# Tuning a helical minibinder against a RimI-like acetylase

A tryptophan midway along the chain, its broad ring set on a β-strand, is the most distinctive residue of this site on the target, a ribosomal protein S18 acetylase RimI-like enzyme. The binder is a helical miniprotein of 68 residues, and each round applies swaps to the best design so far. Every structure and binding call here comes from computation, with no experimental measurement behind it.

Target sequence: MDDVWIRPLEPYDTDEAADVWWAARHAEGAQLPPAIHSIQEVRTWFAEVLLPDAQSWVALDDGRIVAVLTLDGDDLDQLYVVPDAAGQGIGSTLVELAKDLRPGGLALWTFQSNERAQKFYRRHGFAEVRRTDGAGNEEKSPDVRMVWGGHPER

Starting binder: MSRRERRRALQRLLYRLARAESRGEPPEEKIRELAEAMPEDPEEIREVYEQFKRVLRRIEAFRRRSER

## Round 1: E5P/F52D

Binder E5 sits in helix 1 and F52 in helix 3. The starting design has no reliable docking position, so neither has assignable contacts. Evaluated for predicted binding, E5P/F52D is called unfavorable.

The variant also fails to settle on the target, leaving no contacts to explain the result. Proline may disturb the helix, or aspartate may be a poor substitute for a hydrophobic ring. The starting design stays.

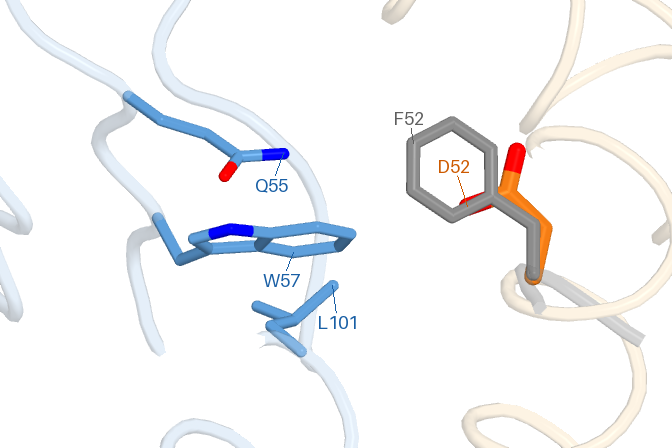
Binder swap F52D is shown with target Q55, W57 and L101, with the old side chain gray, the new one orange and target residues blue. Only one of the repeated predictions is pictured each time, with dashes for its possible hydrogen bonds; the text follows the consensus of the predictions, so the two can differ.

## Round 2: R63N

Binder R63 lies late in helix 3, with no defined partner. After R63N, the predicted affinity for the target is higher.

The binder now docks, with N63 resting against target D3 and V4 and hydrogen bonding to the V4 backbone. A short amide plausibly suits this exposed backbone, though the benefit may be particular to this pose. R63N is carried forward.

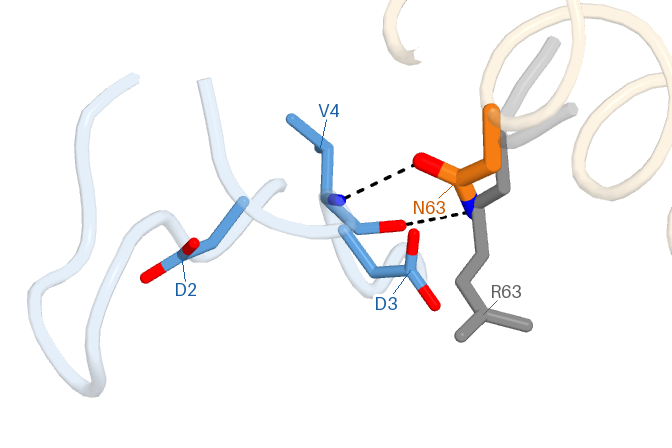
Binder swap R63N is shown with target D2, D3 and V4.

## Round 3: Q11R

Binder Q11, in helix 1, only grazes target Q55. With Q11R, the modelled complex seems more loosely bound.

The variant has no dependable pose, so its contacts cannot be read. A longer, positively charged side chain may fit this spot poorly. Q11 stays.

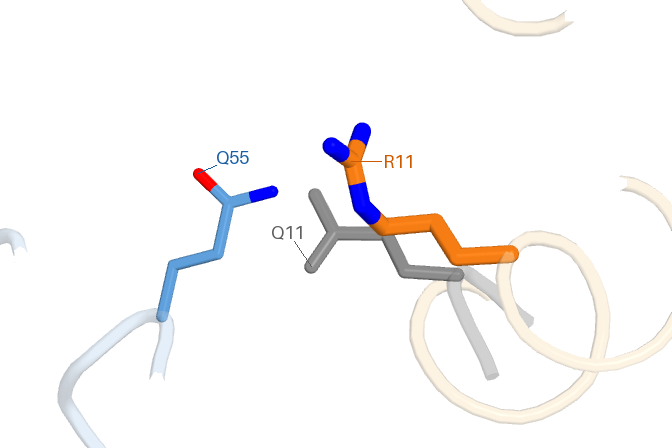
Binder swap Q11R is shown with target Q55.

## Round 4: R12N/S66A

Binder R12, in helix 1, lies against target P8 and forms a salt bridge with E10. Binder S66, in helix 3, brushes target M1. With R12N/S66A, the binder is expected to bind far more tightly.

The pose shifts. N12 hydrogen bonds to target Q55, and A66 lightly touches target D2 and V4. Binder R7 gains a salt bridge with target D74, while binder Q11 gains a hydrogen bond to D74 and a backbone hydrogen bond with Q55. Binder R4, E5 and R8 give up contacts with target D53, P52 and A54, respectively.

The gain probably reflects helix 1 settling among better polar partners, although neither swap can be credited alone. Both are carried forward.

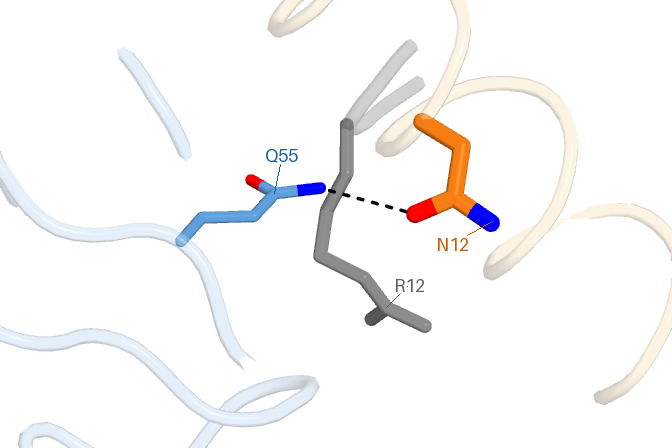
Binder swap R12N is shown with target Q55, with the old binder laid onto the new pose.

## Round 5: P42A

Binder P42, near the start of helix 3, has no lasting contact with the target. All told, the P42A variant is predicted to bind more strongly.

A42 has no steady partner either, but farther along the helix, binder I59 now meets target L97. The effect is presumably indirect: replacing the rigid proline may adjust how helix 3 lies. P42A joins the best design so far.

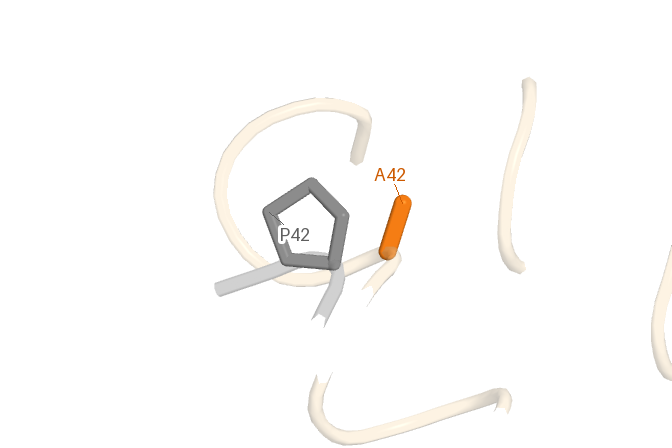
Binder swap P42A is shown, with no target residue near enough to draw.

## Round 6: E67R

Binder E67, at the end of helix 3, makes no consistent target contact. The computed call on E67R is neutral.

R67 forms a salt bridge with target D3, while binder I59 loses touch with target W57 and L97. An exposed ion pair at a helix end may be worth little, or the lost packing may cancel it. The swap is not kept.

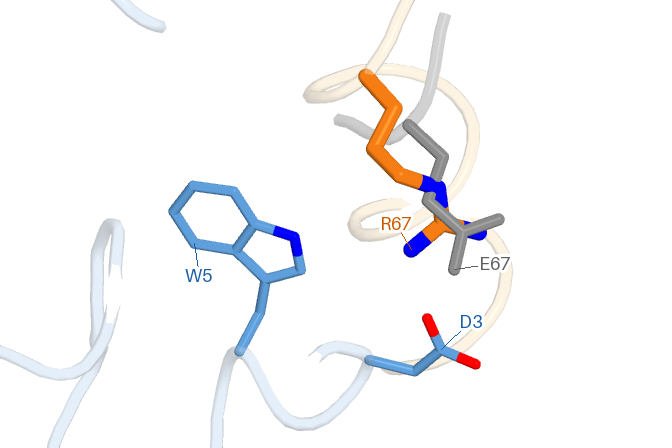
Binder swap E67R is shown with target D3 and W5.

## Round 7: A18N/I31L

Binder A18, in helix 1, rests on target W57, while I31, in helix 2, has no steady target partner. After A18N/I31L, the predicted affinity is far lower.

N18 only skims target P8, and L31 stays off the interface. Binder R7 and Q11 lose their bonds to target D74, and binder R8 loses its bridge to D72. Binder R4 instead reaches target D74 and P152.

Helix 1 seems to be displaced, perhaps because L31 alters the binder's internal packing, but this round cannot separate the swaps. Both are dropped.

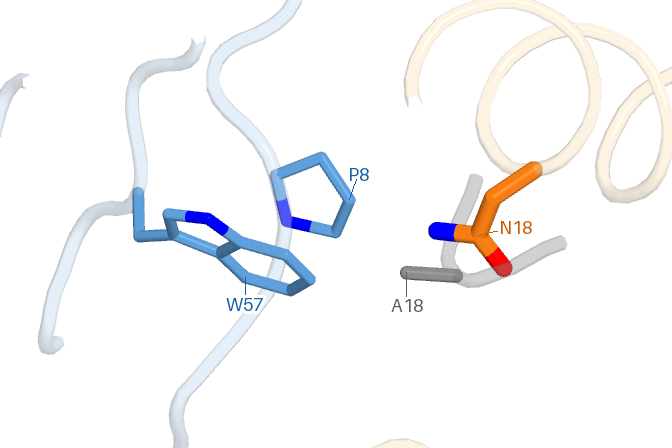
Binder swap A18N is shown with target P8 and W57.

## Round 8: R19A

Binder R19, in helix 1, leans on target P8, hydrogen bonds to the L9 backbone and pairs with the charge of E10. With R19A, the complex seems more loosely bound in the model.

A19 keeps only the P8 contact. Elsewhere, binder R8 switches from target D72 to D74, and binder V55 leaves target D100. The likely cost is that a methyl group cannot make polar bonds to the target's L9–E10 loop. R19 stays.

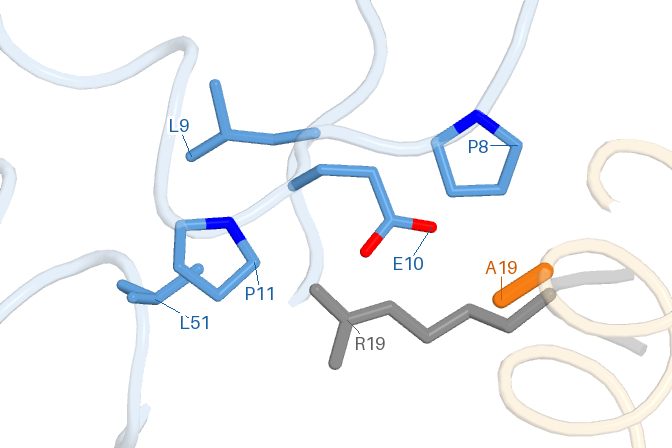
Binder swap R19A is shown with target P8, L9, E10, P11 and L51.

## Round 9: R58Q

Binder R58, in helix 3, stretches across target E96, L97 and D100, forming a salt bridge with D100. With R58Q, the binder is expected to bind much less tightly.

Q58 touches only E96. This target helix presents acidic groups beside a leucine, which suits arginine's charged tip and long hydrocarbon stem. Glutamine probably falls short in both charge and reach, and R58 is retained.

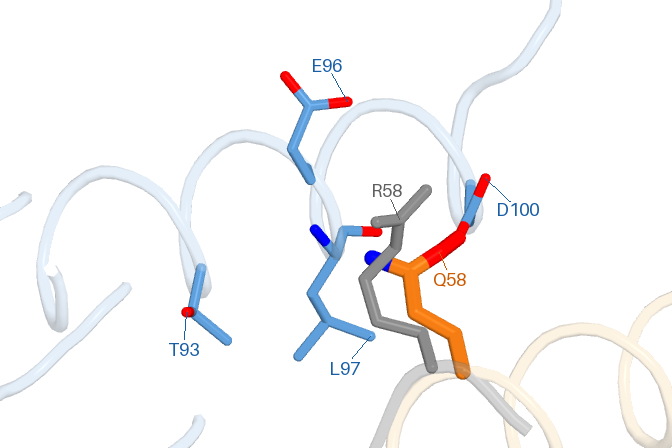
Binder swap R58Q is shown with target T93, E96, L97 and D100.

## Round 10: I59D

Binder I59, in helix 3, nestles among target I6, W57 and L97. All told, the I59D variant is predicted to bind far more weakly.

No trustworthy pose remains. Aspartate in this nonpolar patch would have to shed its water without gaining a countercharge, which likely explains the loss. I59 stays.

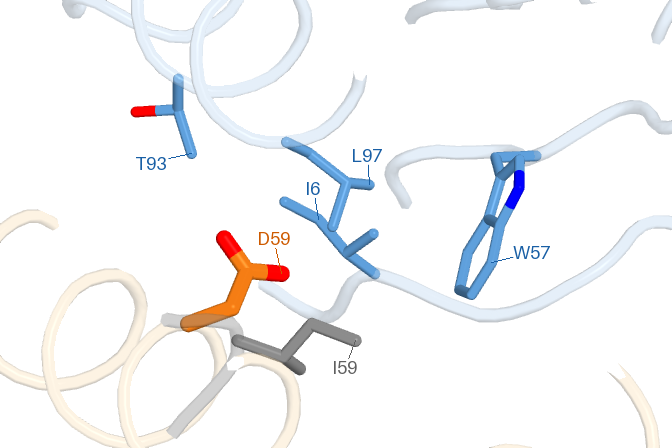
Binder swap I59D is shown with target I6, W57, T93 and L97, with the variant laid onto the earlier design's pose.

## Round 11: R19K

Binder R19 contacts target P8, the L9 backbone and E10. Evaluated for predicted binding, R19K is called neutral.

K19 preserves the P8 packing and the L9 hydrogen bond but lacks the E10 salt bridge, and binder I59 slips off target W57. Set beside R19A, this suggests that a long donor reaching the backbone matters more than that ion pair. The best design so far keeps R19.

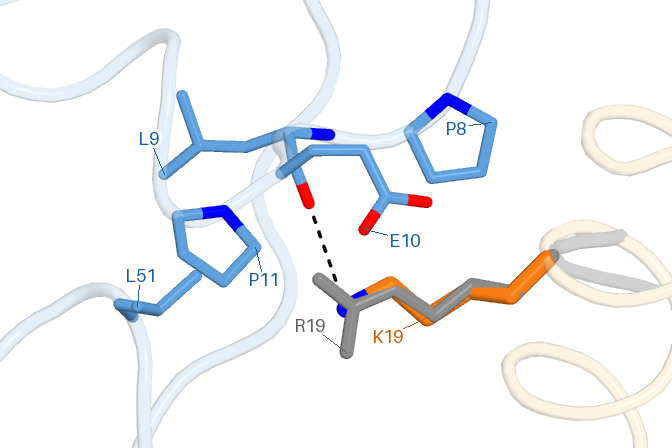
Binder swap R19K is shown with target P8, L9, E10, P11 and L51.

## Round 12: Q11S

Binder Q11 now has a backbone hydrogen bond with target Q55, a hydrogen bond to D74 and packing against R102. After Q11S, the computed affinity is much lower.

S11 retains only the Q55 bond. Binder R8, V55 and I59 also lose contacts with target D72, D100 and L97, respectively. Serine appears too short to reach D74 and R102, and the loosening may spread across both contacting helices. The swap is discarded.

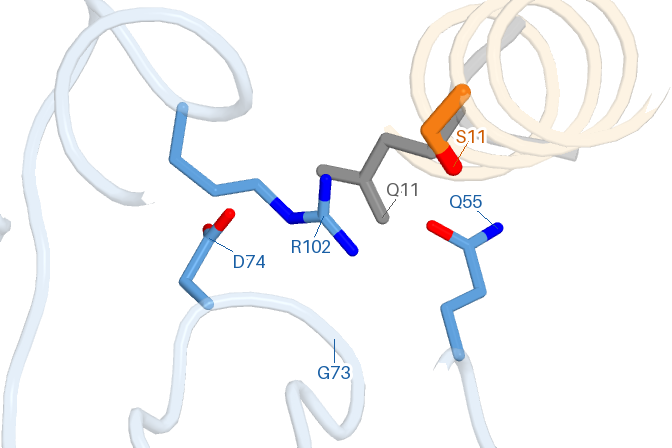
Binder swap Q11S is shown with target Q55, G73, D74 and R102.

## Round 13: N63R

Binder N63 lies against target W5 in the current pose, and this swap restores the starting arginine. With N63R, the modelled complex seems about as tightly bound.

R63 also rests on W5. Binder V55 trades target D100 for L97, while binder R8 loses target D72 and binder I59 loses target W57. The advantage of asparagine in round 2 apparently fades once other contacts hold the binder in place. N63 remains.

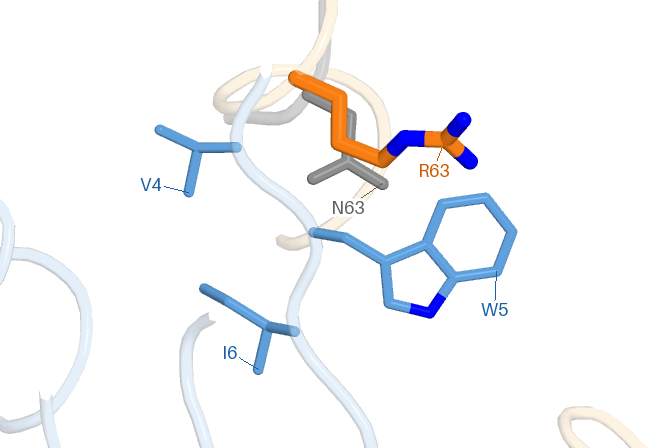
Binder swap N63R is shown with target V4, W5 and I6.

## Round 14: N12E/N63R

Binder N12 hydrogen bonds to target Q55, and binder N63 touches target W5. With N12E/N63R, the binder is expected to bind about as tightly.

E12 keeps the Q55 bond, and R63 hydrogen bonds to the target's V4 backbone. Other contacts move much as in round 13, with binder R8 also finding target D74 and binder A18 finding target P8. Glutamate, like asparagine, can accept a hydrogen bond, which may be enough at position 12. Neither swap is kept.

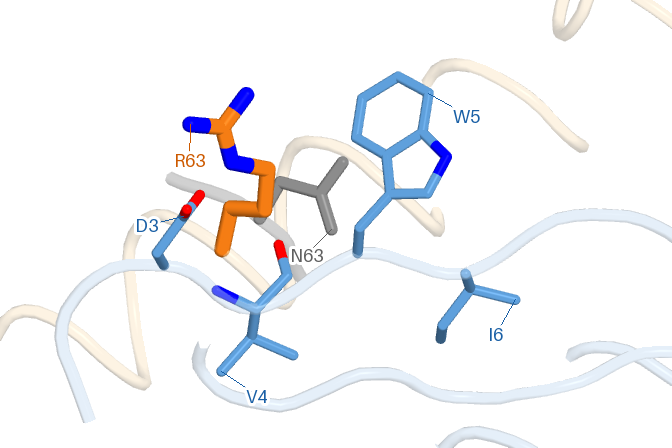
Binder swap N63R is shown with target D3, V4, W5 and I6.

## Round 15: Q11R/E67R

Binder Q11 engages target Q55, D74 and R102, while binder E67 has no stable partner. All told, the Q11R/E67R variant is predicted to bind more weakly.

R11 keeps the Q55 bond and forms a salt bridge with D74, but presses its positive charge close to target R102. R67 pairs with target D3. Binder R7 and R8 lose their salt bridges, and contacts farther along helix 1 rearrange.

Since E67R alone is neutral and Q11R alone is unfavorable in round 3, R11 is the likelier cause, perhaps through repulsion and competition for D74. Both swaps are dropped.

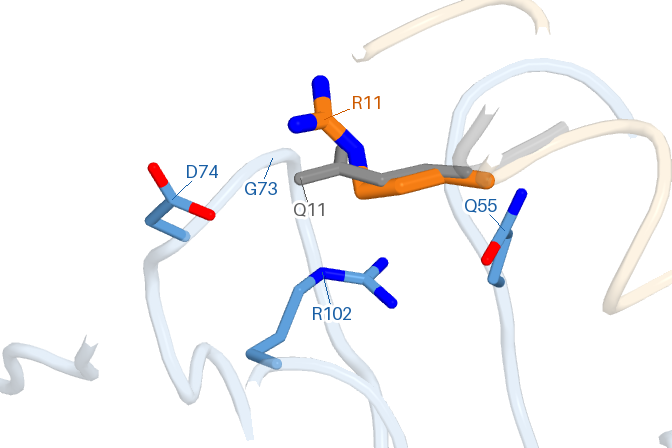
Binder swap Q11R is shown with target Q55, G73, D74 and R102.

## Round 16: A18N/E21Y

Binder A18 sits against target W57, and E21, also in helix 1, has no persistent target contact. For predicted binding, the call on A18N/E21Y is neutral.

N18 maintains the W57 contact, and Y21 finds no steady partner. Asparagine can therefore be accommodated here, which suggests that the loss in round 7 comes from I31L or from that combination. Neither swap is carried forward.

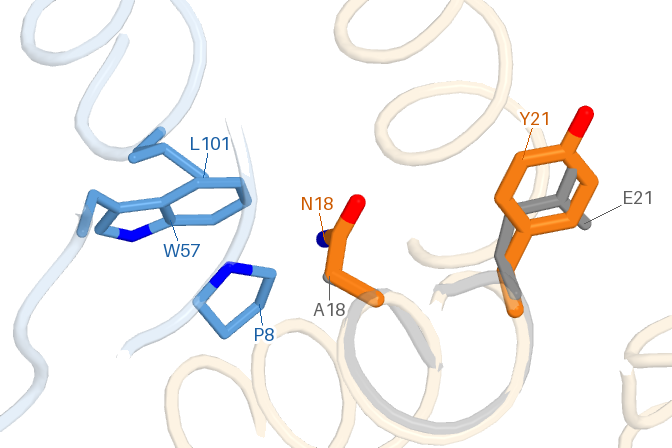
Binder swaps A18N/E21Y are shown with target P8, W57 and L101.

## The resulting design

The best design overall is the one from round 5, carrying R12N/P42A/R63N/S66A. It is predicted to bind far better than the start, with a confidently modelled interface.

Final binder: MSRRERRRALQNLLYRLARAESRGEPPEEKIRELAEAMPEDAEEIREVYEQFKRVLRRIEAFNRRAER

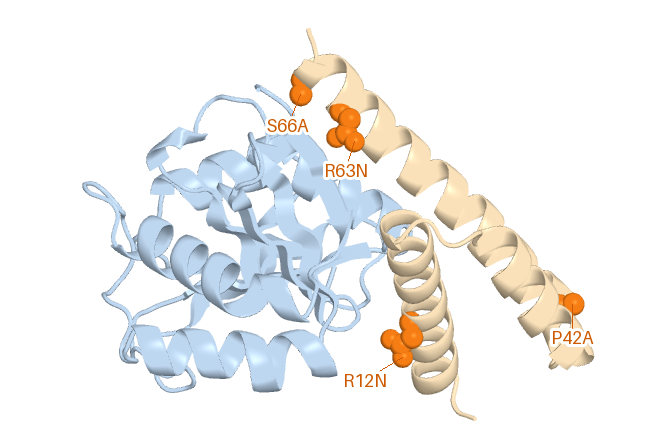
The whole final complex is shown with the target pale blue, the binder pale orange and side chains that differ from the start as orange spheres.

## What this target wants from a binder

On helix 3, the predictions favor a hydrophobic side chain at position 59, facing target I6, W57 and L97, beside a long, positive one at 58 that reaches target D100. Binder V55 and F62 extend this packing, though neither is tested by a swap.

On helix 1, they favor polar side chains of suitable length: glutamine at 11 between target D74 and R102, a hydrogen-bond acceptor such as asparagine or glutamate at 12 for target Q55, and arginine or lysine at 19 for the target's L9 backbone. Among untested binder residues, Y15 covers target P8 and Q55 through W57, while R7, R8 and R23 pair with target D74, D72 and E10. Away from the interface, alanine is preferred to proline at binder position 42.

The predictions argue against aspartate at binder position 59, shorter neutral residues at 19 or 58, and serine or arginine at 11. Once the pose is established, positions 63 and 67 tolerate the swaps tried, and an added salt bridge at the helix end brings no expected gain.